A binder for this site on the AMED_5909 family protein from Allokutzneria had to solve a mixed chemical problem. The surface was mostly helical, with hydrophobic side chains lying among acidic and basic ones and a short polar loop adjoining them, so nonpolar groups had to be covered without stranding the charges nearby. All structures and binding effects described here were computed, and none was measured.

Target sequence: MRRRDGWAVAMRSRTLLEARETLLRLRPAPHARPSEWHTYHQQTVEVYAQVAEVDTDHRHEALYWVSHVRQKLADVEQRLPRQRR

Starting antibody Fv: VH: QVQLVESGGGVVRPGRSLRLSCAASGFTFSFNIMNWVRQAPGKGLEWVAYILHNSSVKYYRDSVKGRFTISRDDSKNTLYLQMNSLRTEDTAVYYCARIVFLESKRTGGIGMQLVWGLGTTVTVSS VL: DIVMTQSPLSLSVTPGEPASISCRSSQSLVNSNGNTYLDWYLQKPGHSPQLLIYLVSNRLSGVPDRFSGSGSGTEYTLKISRVEAEDVGVYYCMQDRHNPFTFGQGTKLEIK

The predicted pose of the binder on its target:
């Protein structure tokens, strides 16, 4: 499956578990370039924000992950060559 | 250090509009879920609305839905509340608040702490 | 909306004596994941509210251990083992299990 198709699947997740499983398949290699990690974190934030709306039994956890991943996104942005996000 | 400073309150007649602002500093505003909570004079606390990042998700209490709009501008570290069709029962001190997440060491559960600003007063009278 | 009902609405306590505040919710605040979403806030005179206890019984860092919370299902209690002058204010229970978030009516604690 192409990465664009995988993100569409992730955005349609109905549960936190389903989202986490799909996001694992989309995860960059551990030593992938910072720009690849930046894209991954950026999209992951949107997936968890969407999940918080549909999986209300795990809303607090999904919202926690939104905030946590935003922090990781900021860390990666410090390692990017002078590009604004 | 961490500050949330509301402004834009005032005295208006019923049916009019006001726009509240909340200036945030001392934390990364864009990482935070933001809320408005109000307190009528001599009364208890009433949650009004929250907004997620990038304005993607908003939720309102029923009594303000359709009349109030919560919004944010992350480039200005500012939260807004547009209040249309104001009623006398909207008279209150309006607080903005950010959510801080708390992990329970006992259960691993995720709690939410509201961290409140100073408040701004809205008076709606005929 | 989940109705939160506090009792008593007013409490006058001699310094050093205990205080107890009850909170009842119109629906269970227990999630299917086992967590219970009941918090306690204190609003001191002239100040904004501040969190004391989250998830029923967890004291926020810096909150004295004379404050304790308990309860389950729809019934919750905040206890202060020895009331001090700095404890005056209005205490609110709050739920964030369901939207909209809702507060109890408040319990005013005064020193006798």
């Amino acid at each position: 499956m192409r990465r664009r198709d995988g993100w569409a699947v992730a955005m349609r997740s109905r549960t936190l578990l389903e989202a986490r499983e799909t996001l694992l398949r989309l995860r960059p290699a551990p030593h992938a370039r910072p720009s690849e990690w930046h894209t991954y974190h950026q999209q992951t934030v949107e997936v968890y924000a969407q999940v918080a709306e549909v999986d209300t039994d795990h809303r607090h956890e999904a919202l926690y992950w939104v905030s946590h991943v935003r922090q990781k996104l900021a860390d990666v942005e410090q390692r990017l060559p002078r590009q604004r996000r | 250090q961490v500050q949330l400073v509301e402004s834009g309150g005032g005295v208006v007649r019923p049916g009019r509009s006001l726009r509240l602002s909340c200036a945030a500093s001392g934390f990364t505003f864009s990482f935070n879920i933001m809320n408005w909570v109000r307190q009528a004079p001599g009364k208890g606390l009433e949650w009004v609305a929250y907004i997620l990042h990038n304005s993607s998700v908003k939720y309102y209490r029923d009594s303000v839905k359709g009349r109030f709009t919560i919004s944010r501008d992350d480039s200005k570290n500012t939260l807004y509340l547009q209040m249309n069709s104001l009623r006398t029962e909207d008279t209150a001190v309006y607080y903005c608040a950010r959510i801080v997440f708390l992990e329970s060491k006992r259960t691993g559960g995720i709690g939410m702490q509201l961290v409140w600003g100073l408040g701004t007063t809205v008076t709606v009278s005929s | 909306d989940i109705v939160m009902t506090q009792s008593p609405l007013s409490l006058s306590v001699t310094p050093g004596e205990p205080a107890s505040i009850s909170c009842r919710s119109s629906q269970s605040l227990v999630n299917s994941n086992g967590n219970t979403y009941l918090d306690w806030y204190l609003q001191k005179p002239g100040h904004s509210p501040q969190l004391l206890i989250y998830l029923v019984s967890n004291r926020l860092s810096g909150v004295p251990d004379r404050f304790s919370g308990s309860g389950s299902g729809t019934e919750y209690t905040l206890k202060i083992s020895r009331v001090e002058a700095e404890d005056v204010g209005v205490y609110y229970c709050m739920q964030d299990r369901h939207n909209p978030f809702t507060f109890g009516q408040g319990t005013k604690l005064e020193i006798k």

Numbering ran sequentially along each chain, not by an antibody scheme. Binder residues are marked heavy or light, and all others belong to the target. Each trial was compared with the parent sequence, meaning the best design up to that point.

Trial 1, light Y37L in CDR-L1, was predicted to impair binding. Light Tyr37 had rested against target His60, whereas the leucine variant could not be placed reliably on the target. An aromatic ring may have suited the flat imidazole better than a branched aliphatic group, though no dependable structure was available to confirm this. Tyrosine was retained.

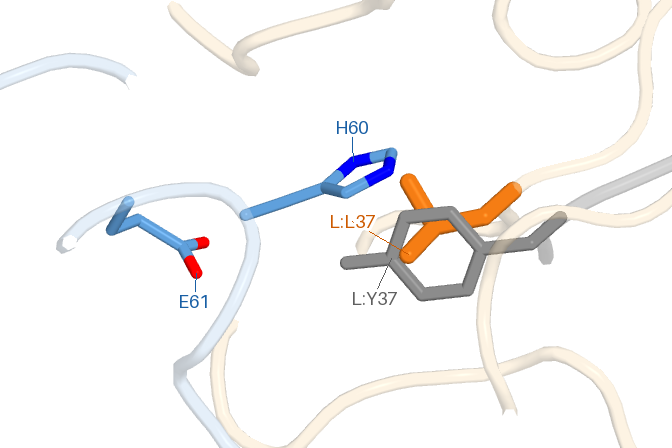
Light Y37L near target His60 and Glu61, with the old side chain in gray, the new one in orange and target residues in blue. Each close-up shows one of several predicted models, with close polar atoms joined by dashes; the text counts only contacts that most of the models share.

With heavy L52M in CDR-H2, the trial 2 variant was predicted to bind worse. Heavy Leu52 had covered target Ala49 and Leu63, and with methionine the binding geometry became uncertain. Since both residues are hydrophobic, the compact, branched shape of leucine probably mattered on this patch. The parent sequence stayed as it was.

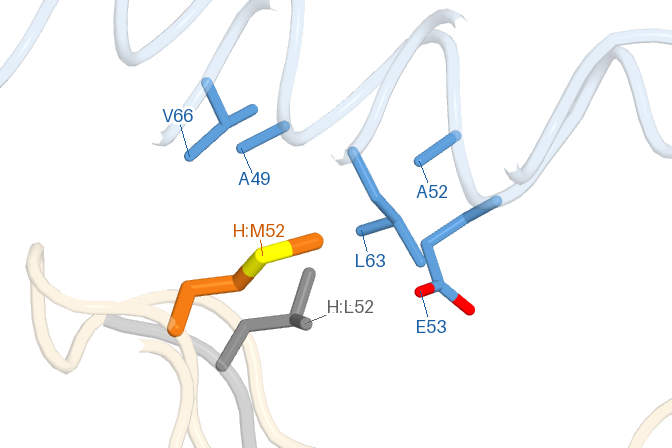
Heavy L52M with target Ala49, Ala52, Glu53, Leu63 and Val66.

Trial 3 introduced heavy I110Q in CDR-H3 and was predicted to be deleterious. Heavy Ile110 had lain against target His60, but the glutamine variant gave no trustworthy arrangement of the complex. The amide may have offered too little packing surface for the histidine ring. The edit was dropped.

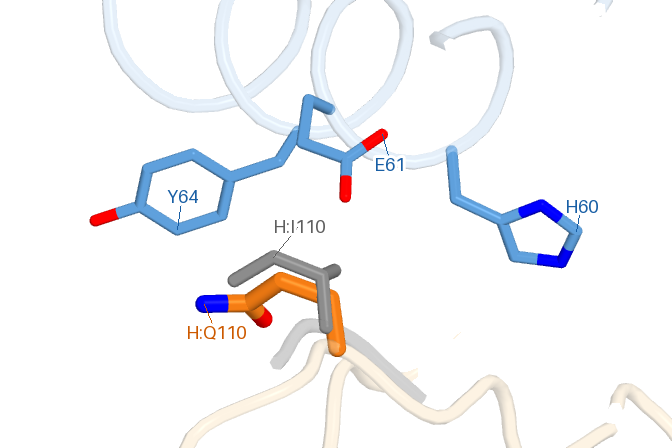
Heavy I110Q beside target His60, Glu61 and Tyr64.

In trial 4, heavy N54M in CDR-H2 was predicted to improve binding. Heavy Asn54 had hydrogen-bonded to target Glu46, which the methionine only grazed, so the local contacts did not explain the gain. Elsewhere, the backbone of light Ser32 gained a hydrogen bond to target Asp57, and light Asn33 gained one to His58, suggesting a shift in how the Fv sat. Heavy Met54 entered the parent sequence.

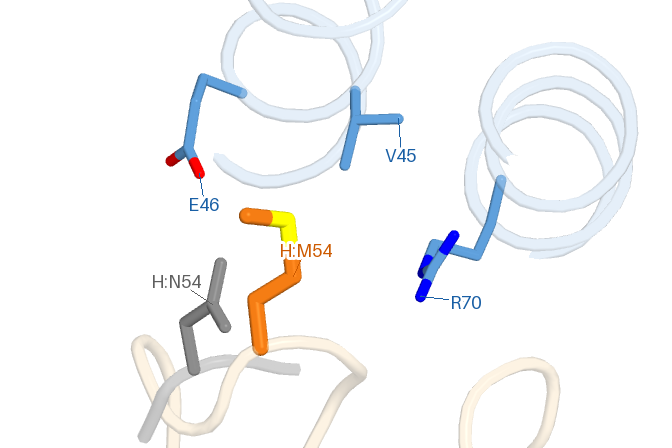
Heavy N54M with target Val45, Glu46 and Arg70.

Heavy S56T, the CDR-H2 edit of trial 5, was predicted to be neutral. Heavy Ser56 had made only glancing contact with target Glu46, and threonine made no lasting contact at all. An extra methyl group apparently counted for little at this margin of the interface, and serine was kept.

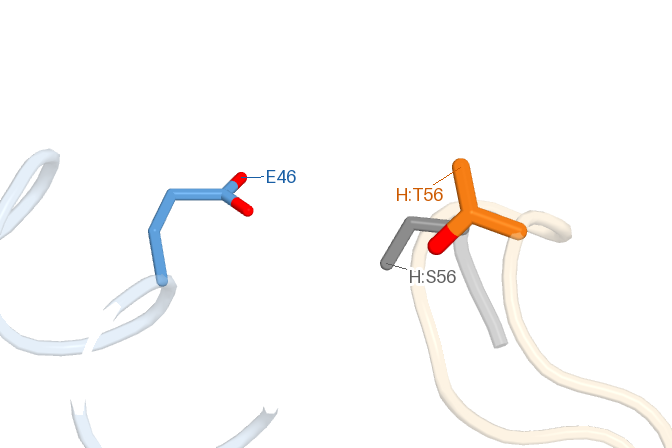
Heavy S56T and target Glu46.

Trial 6 made light R97S in CDR-L3, and the modelled interface deteriorated. Light Arg97 had formed a salt bridge with target Asp57 and a backbone hydrogen bond to Arg59, and serine held neither. Contacts also shifted elsewhere: heavy Ile110 left target His60, heavy Tyr59 replaced heavy Val57 against Glu53, and the CDR-L1 hydrogen bonds to Asp57 rearranged. The likeliest cost was the loss of a long, positive side chain able to reach the acidic loop. Arginine stayed.

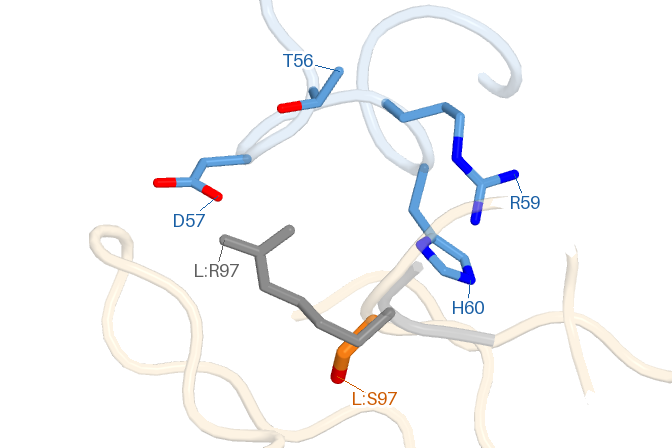
Light R97S with target Thr56, Asp57, Arg59 and His60.

In trial 7, light F101W in CDR-L3 left predicted binding about the same. Light Phe101 had only brushed target Arg59, and the larger indole found no steady partner. A hydrogen bond appeared between heavy His53 and target Arg70 without any evident net benefit. The edit was not carried forward.

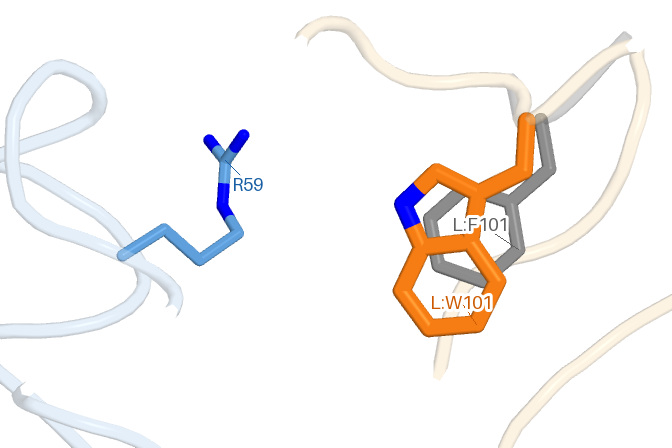
Light F101W and target Arg59.

Trial 8, heavy F31A in CDR-H1, was predicted to be beneficial. Heavy Phe31 had spread across target Arg70, Gln71 and Ala74 while its backbone hydrogen-bonded to Ser67. Alanine kept all of this except the Ala74 contact. Heavy Thr28 now packed against and hydrogen-bonded to Gln71, and heavy Leu52 reached Val66, although the light-chain hydrogen bonds gained in trial 4 disappeared. Removing the bulky ring may have let the loop settle more closely on the helix. Heavy Ala31 was adopted.

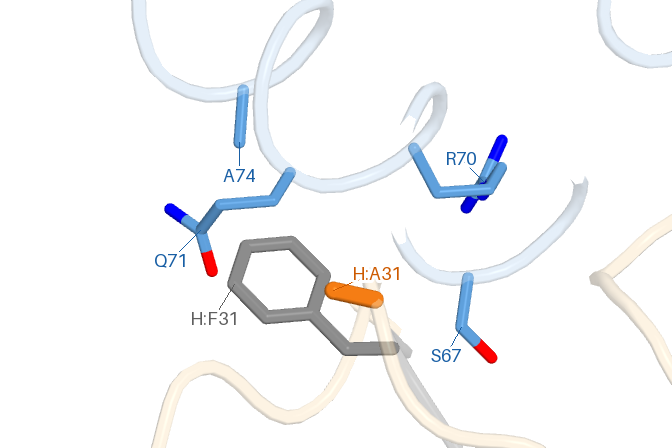
Heavy F31A beside target Ser67, Arg70, Gln71 and Ala74.

After light N99R in CDR-L3, the edit of trial 9, the modelled interface improved. Light Asn99 had scarcely reached target Arg59, whereas arginine lay along that residue and formed a salt bridge with Glu53. Nearby, binder backbone hydrogen bonds to Arg59 gave way to others with His60. The edit brought like charges close together, but pairing with the glutamate and the added packing apparently outweighed the repulsion. Light Arg99 joined the parent sequence.

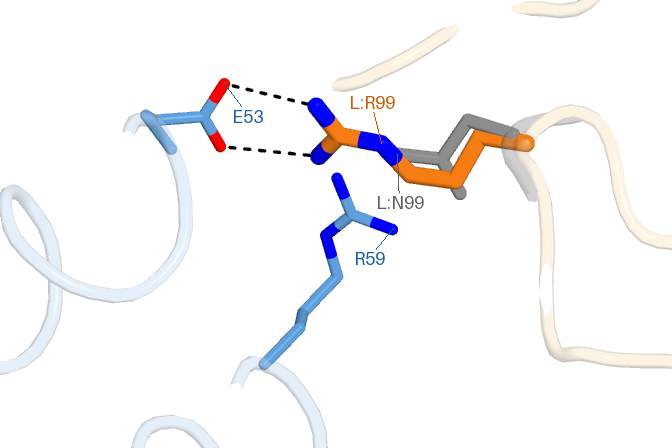
Light N99R with target Glu53 and Arg59.

Trial 10 tested heavy A31E, and the variant was predicted to bind far worse. Glutamate preserved the backbone hydrogen bond to target Ser67 and the contact with Gln71, but lost the packing against Arg70 and made no salt bridge to it. Heavy Thr28 also lost its hold on Gln71. That hold was absent with phenylalanine too, suggesting that a small side chain at heavy position 31 allowed the rest of the loop to engage. Alanine was retained.

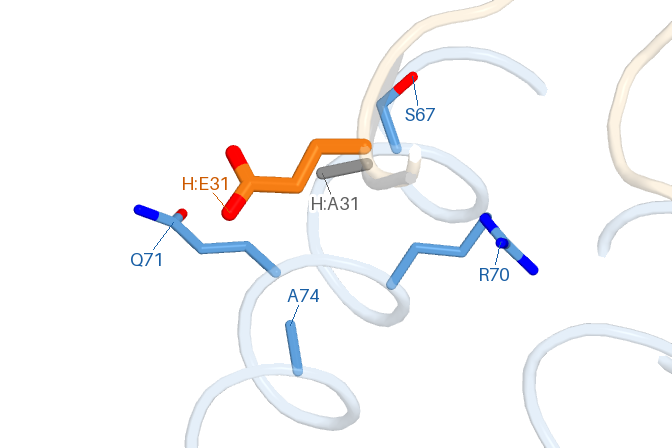
Heavy A31E beside target Ser67, Arg70, Gln71 and Ala74.

Heavy H53P in CDR-H2, tested in trial 11, was predicted to improve binding. Heavy His53 had touched target Val45 and hydrogen-bonded to Glu46. Proline sat against Val66 and Arg70 instead, while heavy Met54 took up packing against Val45 and Glu46. Heavy Ser30 now bonded to Arg70 through its side chain rather than its backbone, and heavy Asp74 lost a salt bridge to the same arginine. The rigid ring may have shaped the loop for a closer nonpolar fit that repaid the lost polar contacts. Heavy Pro53 was carried forward.

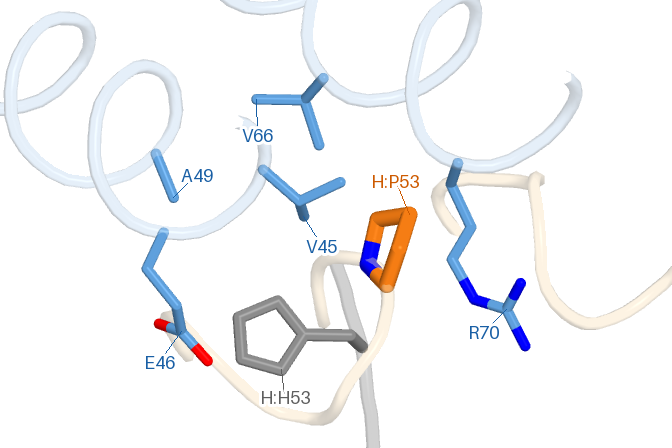
Heavy H53P among target Val45, Glu46, Ala49, Val66 and Arg70.

Trial 12, heavy S30Q in CDR-H1, was predicted to be neutral. The hydrogen bond from heavy Ser30 to target Arg70 was replaced by packing of the longer glutamine against Arg70 and Ala74. The exchange appeared roughly even, and the parent sequence kept serine.

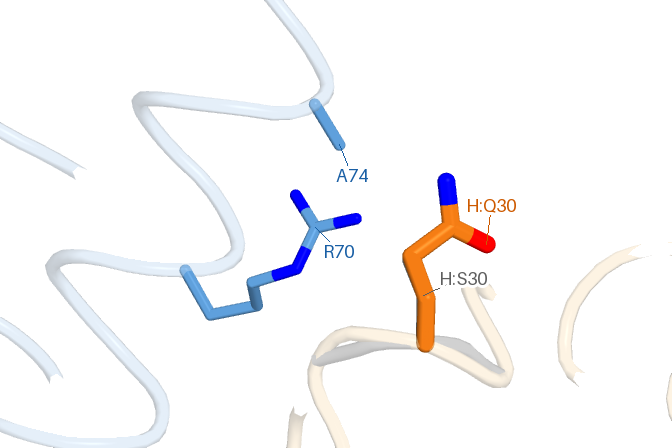
Heavy S30Q with target Arg70 and Ala74.

In trial 13, heavy M54N restored the starting residue and was predicted to impair binding severely. By then heavy Met54 lay across target Val45, Glu46 and Arg70, and without it no reliable bound orientation emerged. Short, polar asparagine presumably could not cover the valine and the aliphatic stems of the charged residues. It had been compatible with a defined complex in the starting design, so the loop may have come to depend more on methionine once proline was next door. Methionine remained.

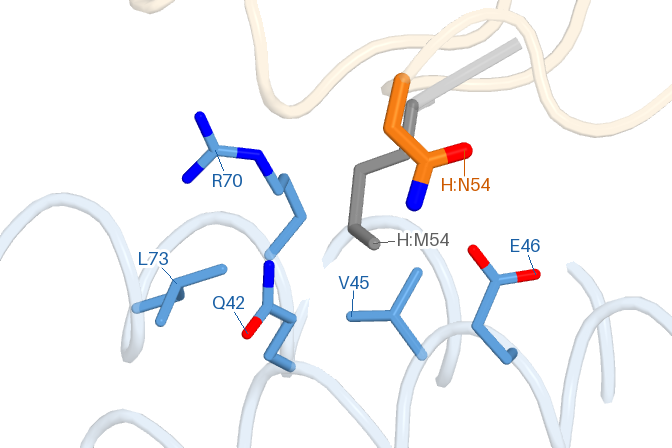
Heavy M54N, laid onto the pose of the parent sequence, with target Gln42, Val45, Glu46, Arg70 and Leu73.

Light N31L in CDR-L1 was predicted to be deleterious in trial 14. Light Asn31 had both touched target Asp57 and hydrogen-bonded to its backbone, while leucine kept only the packing. Light Asn33 also lost its bond to that backbone, and heavy Val57 came away from Ala49. As the old and new side chains are similar in size, the target loop seemed to need the amide as a polar partner. The edit was set aside.

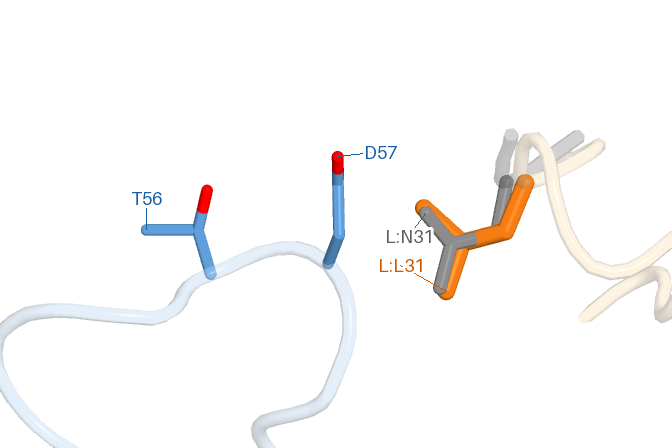
Light N31L beside target Thr56 and Asp57.

With heavy I33L in CDR-H1, in trial 15, the modelled interface deteriorated. Both isomers contacted target Leu63, so that contact alone did not account for the difference. However, heavy Ser30 lost its hydrogen bond to Arg70, and heavy Val57 lost contact with Ala49 and Glu53. Moving the branch point of the side chain may have disturbed the seating of the neighbouring heavy loops. Isoleucine was kept.

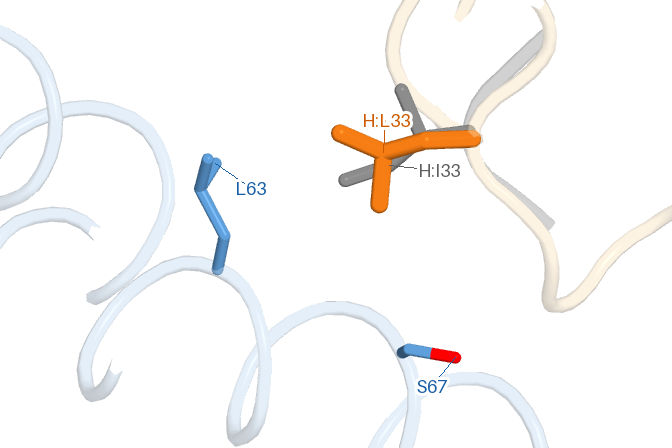
Heavy I33L with target Leu63 and Ser67.

Trial 16, heavy I110R in CDR-H3, left predicted binding essentially unchanged. Heavy Ile110 had rested against target His60 and Glu61. Arginine kept those contacts and extended to Tyr64, but formed no salt bridge with the glutamate. Its long aliphatic stem may have stood in for isoleucine in a way that the shorter glutamine of trial 3 could not. The parent sequence was left unaltered.

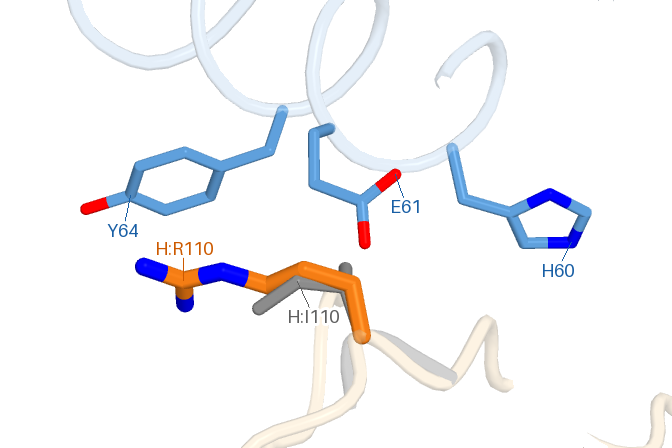
Heavy I110R beside target His60, Glu61 and Tyr64.

The best design of the series was the trial 11 variant, which carried heavy F31A, heavy H53P, heavy N54M and light N99R. It was predicted to bind far better than the starting Fv, and its interface was modelled with confidence.

Final sequence: VH: QVQLVESGGGVVRPGRSLRLSCAASGFTFSANIMNWVRQAPGKGLEWVAYILPMSSVKYYRDSVKGRFTISRDDSKNTLYLQMNSLRTEDTAVYYCARIVFLESKRTGGIGMQLVWGLGTTVTVSS VL: DIVMTQSPLSLSVTPGEPASISCRSSQSLVNSNGNTYLDWYLQKPGHSPQLLIYLVSNRLSGVPDRFSGSGSGTEYTLKISRVEAEDVGVYYCMQDRHRPFTFGQGTKLEIK

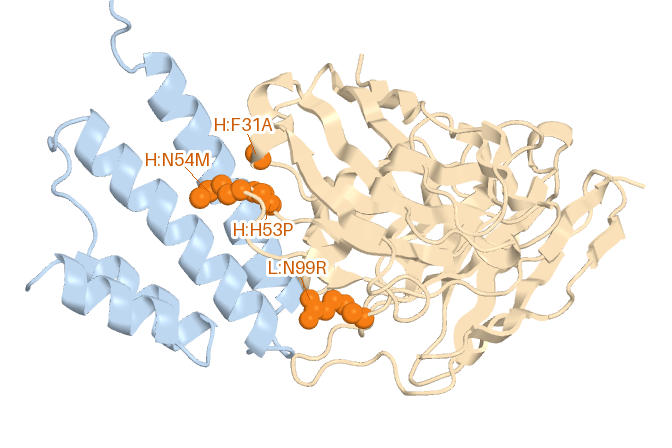
The whole final complex, with the target in pale blue, the binder in pale orange and the side chains that differ from the start as orange spheres.

Over the target's helices, the predictions favored closely fitted, largely nonpolar side chains from the heavy chain. Heavy Ile33, heavy Leu52 and heavy Phe101 gathered around target Leu63, while rigid heavy Pro53 and long, hydrophobic heavy Met54 together covered Val45, Glu46, Val66 and Arg70. A small residue was preferred at heavy position 31, where the backbone bonded to Ser67 and alanine appeared to let heavy Thr28 reach Gln71. Target His60 was surrounded by aromatic light Tyr37, hydrogen-bonding light Asp96, heavy Met112 and heavy Ile110, the last replaceable by arginine but not by glutamine. Heavy Phe101, heavy Met112, heavy Thr28 and light Asp96 were never varied, so their roles rested on modelled contacts alone.

Around the acidic loop, the predictions favored polar and positive light-chain partners: an amide at light position 31 for the backbone of target Asp57, light Arg97 for its carboxylate, and light Arg99 for nearby Glu53. The edits at heavy positions 30 and 56 and light position 101 made little difference. The changes to avoid, by these predictions, were bulk or negative charge at heavy position 31, a short polar residue at heavy position 54, removal of the ring from light position 37, and loss of the polar partners of Asp57. Even the conservative hydrophobic swaps beside target Leu63 were disfavored, suggesting that this patch required a particular shape as well as a nonpolar surface.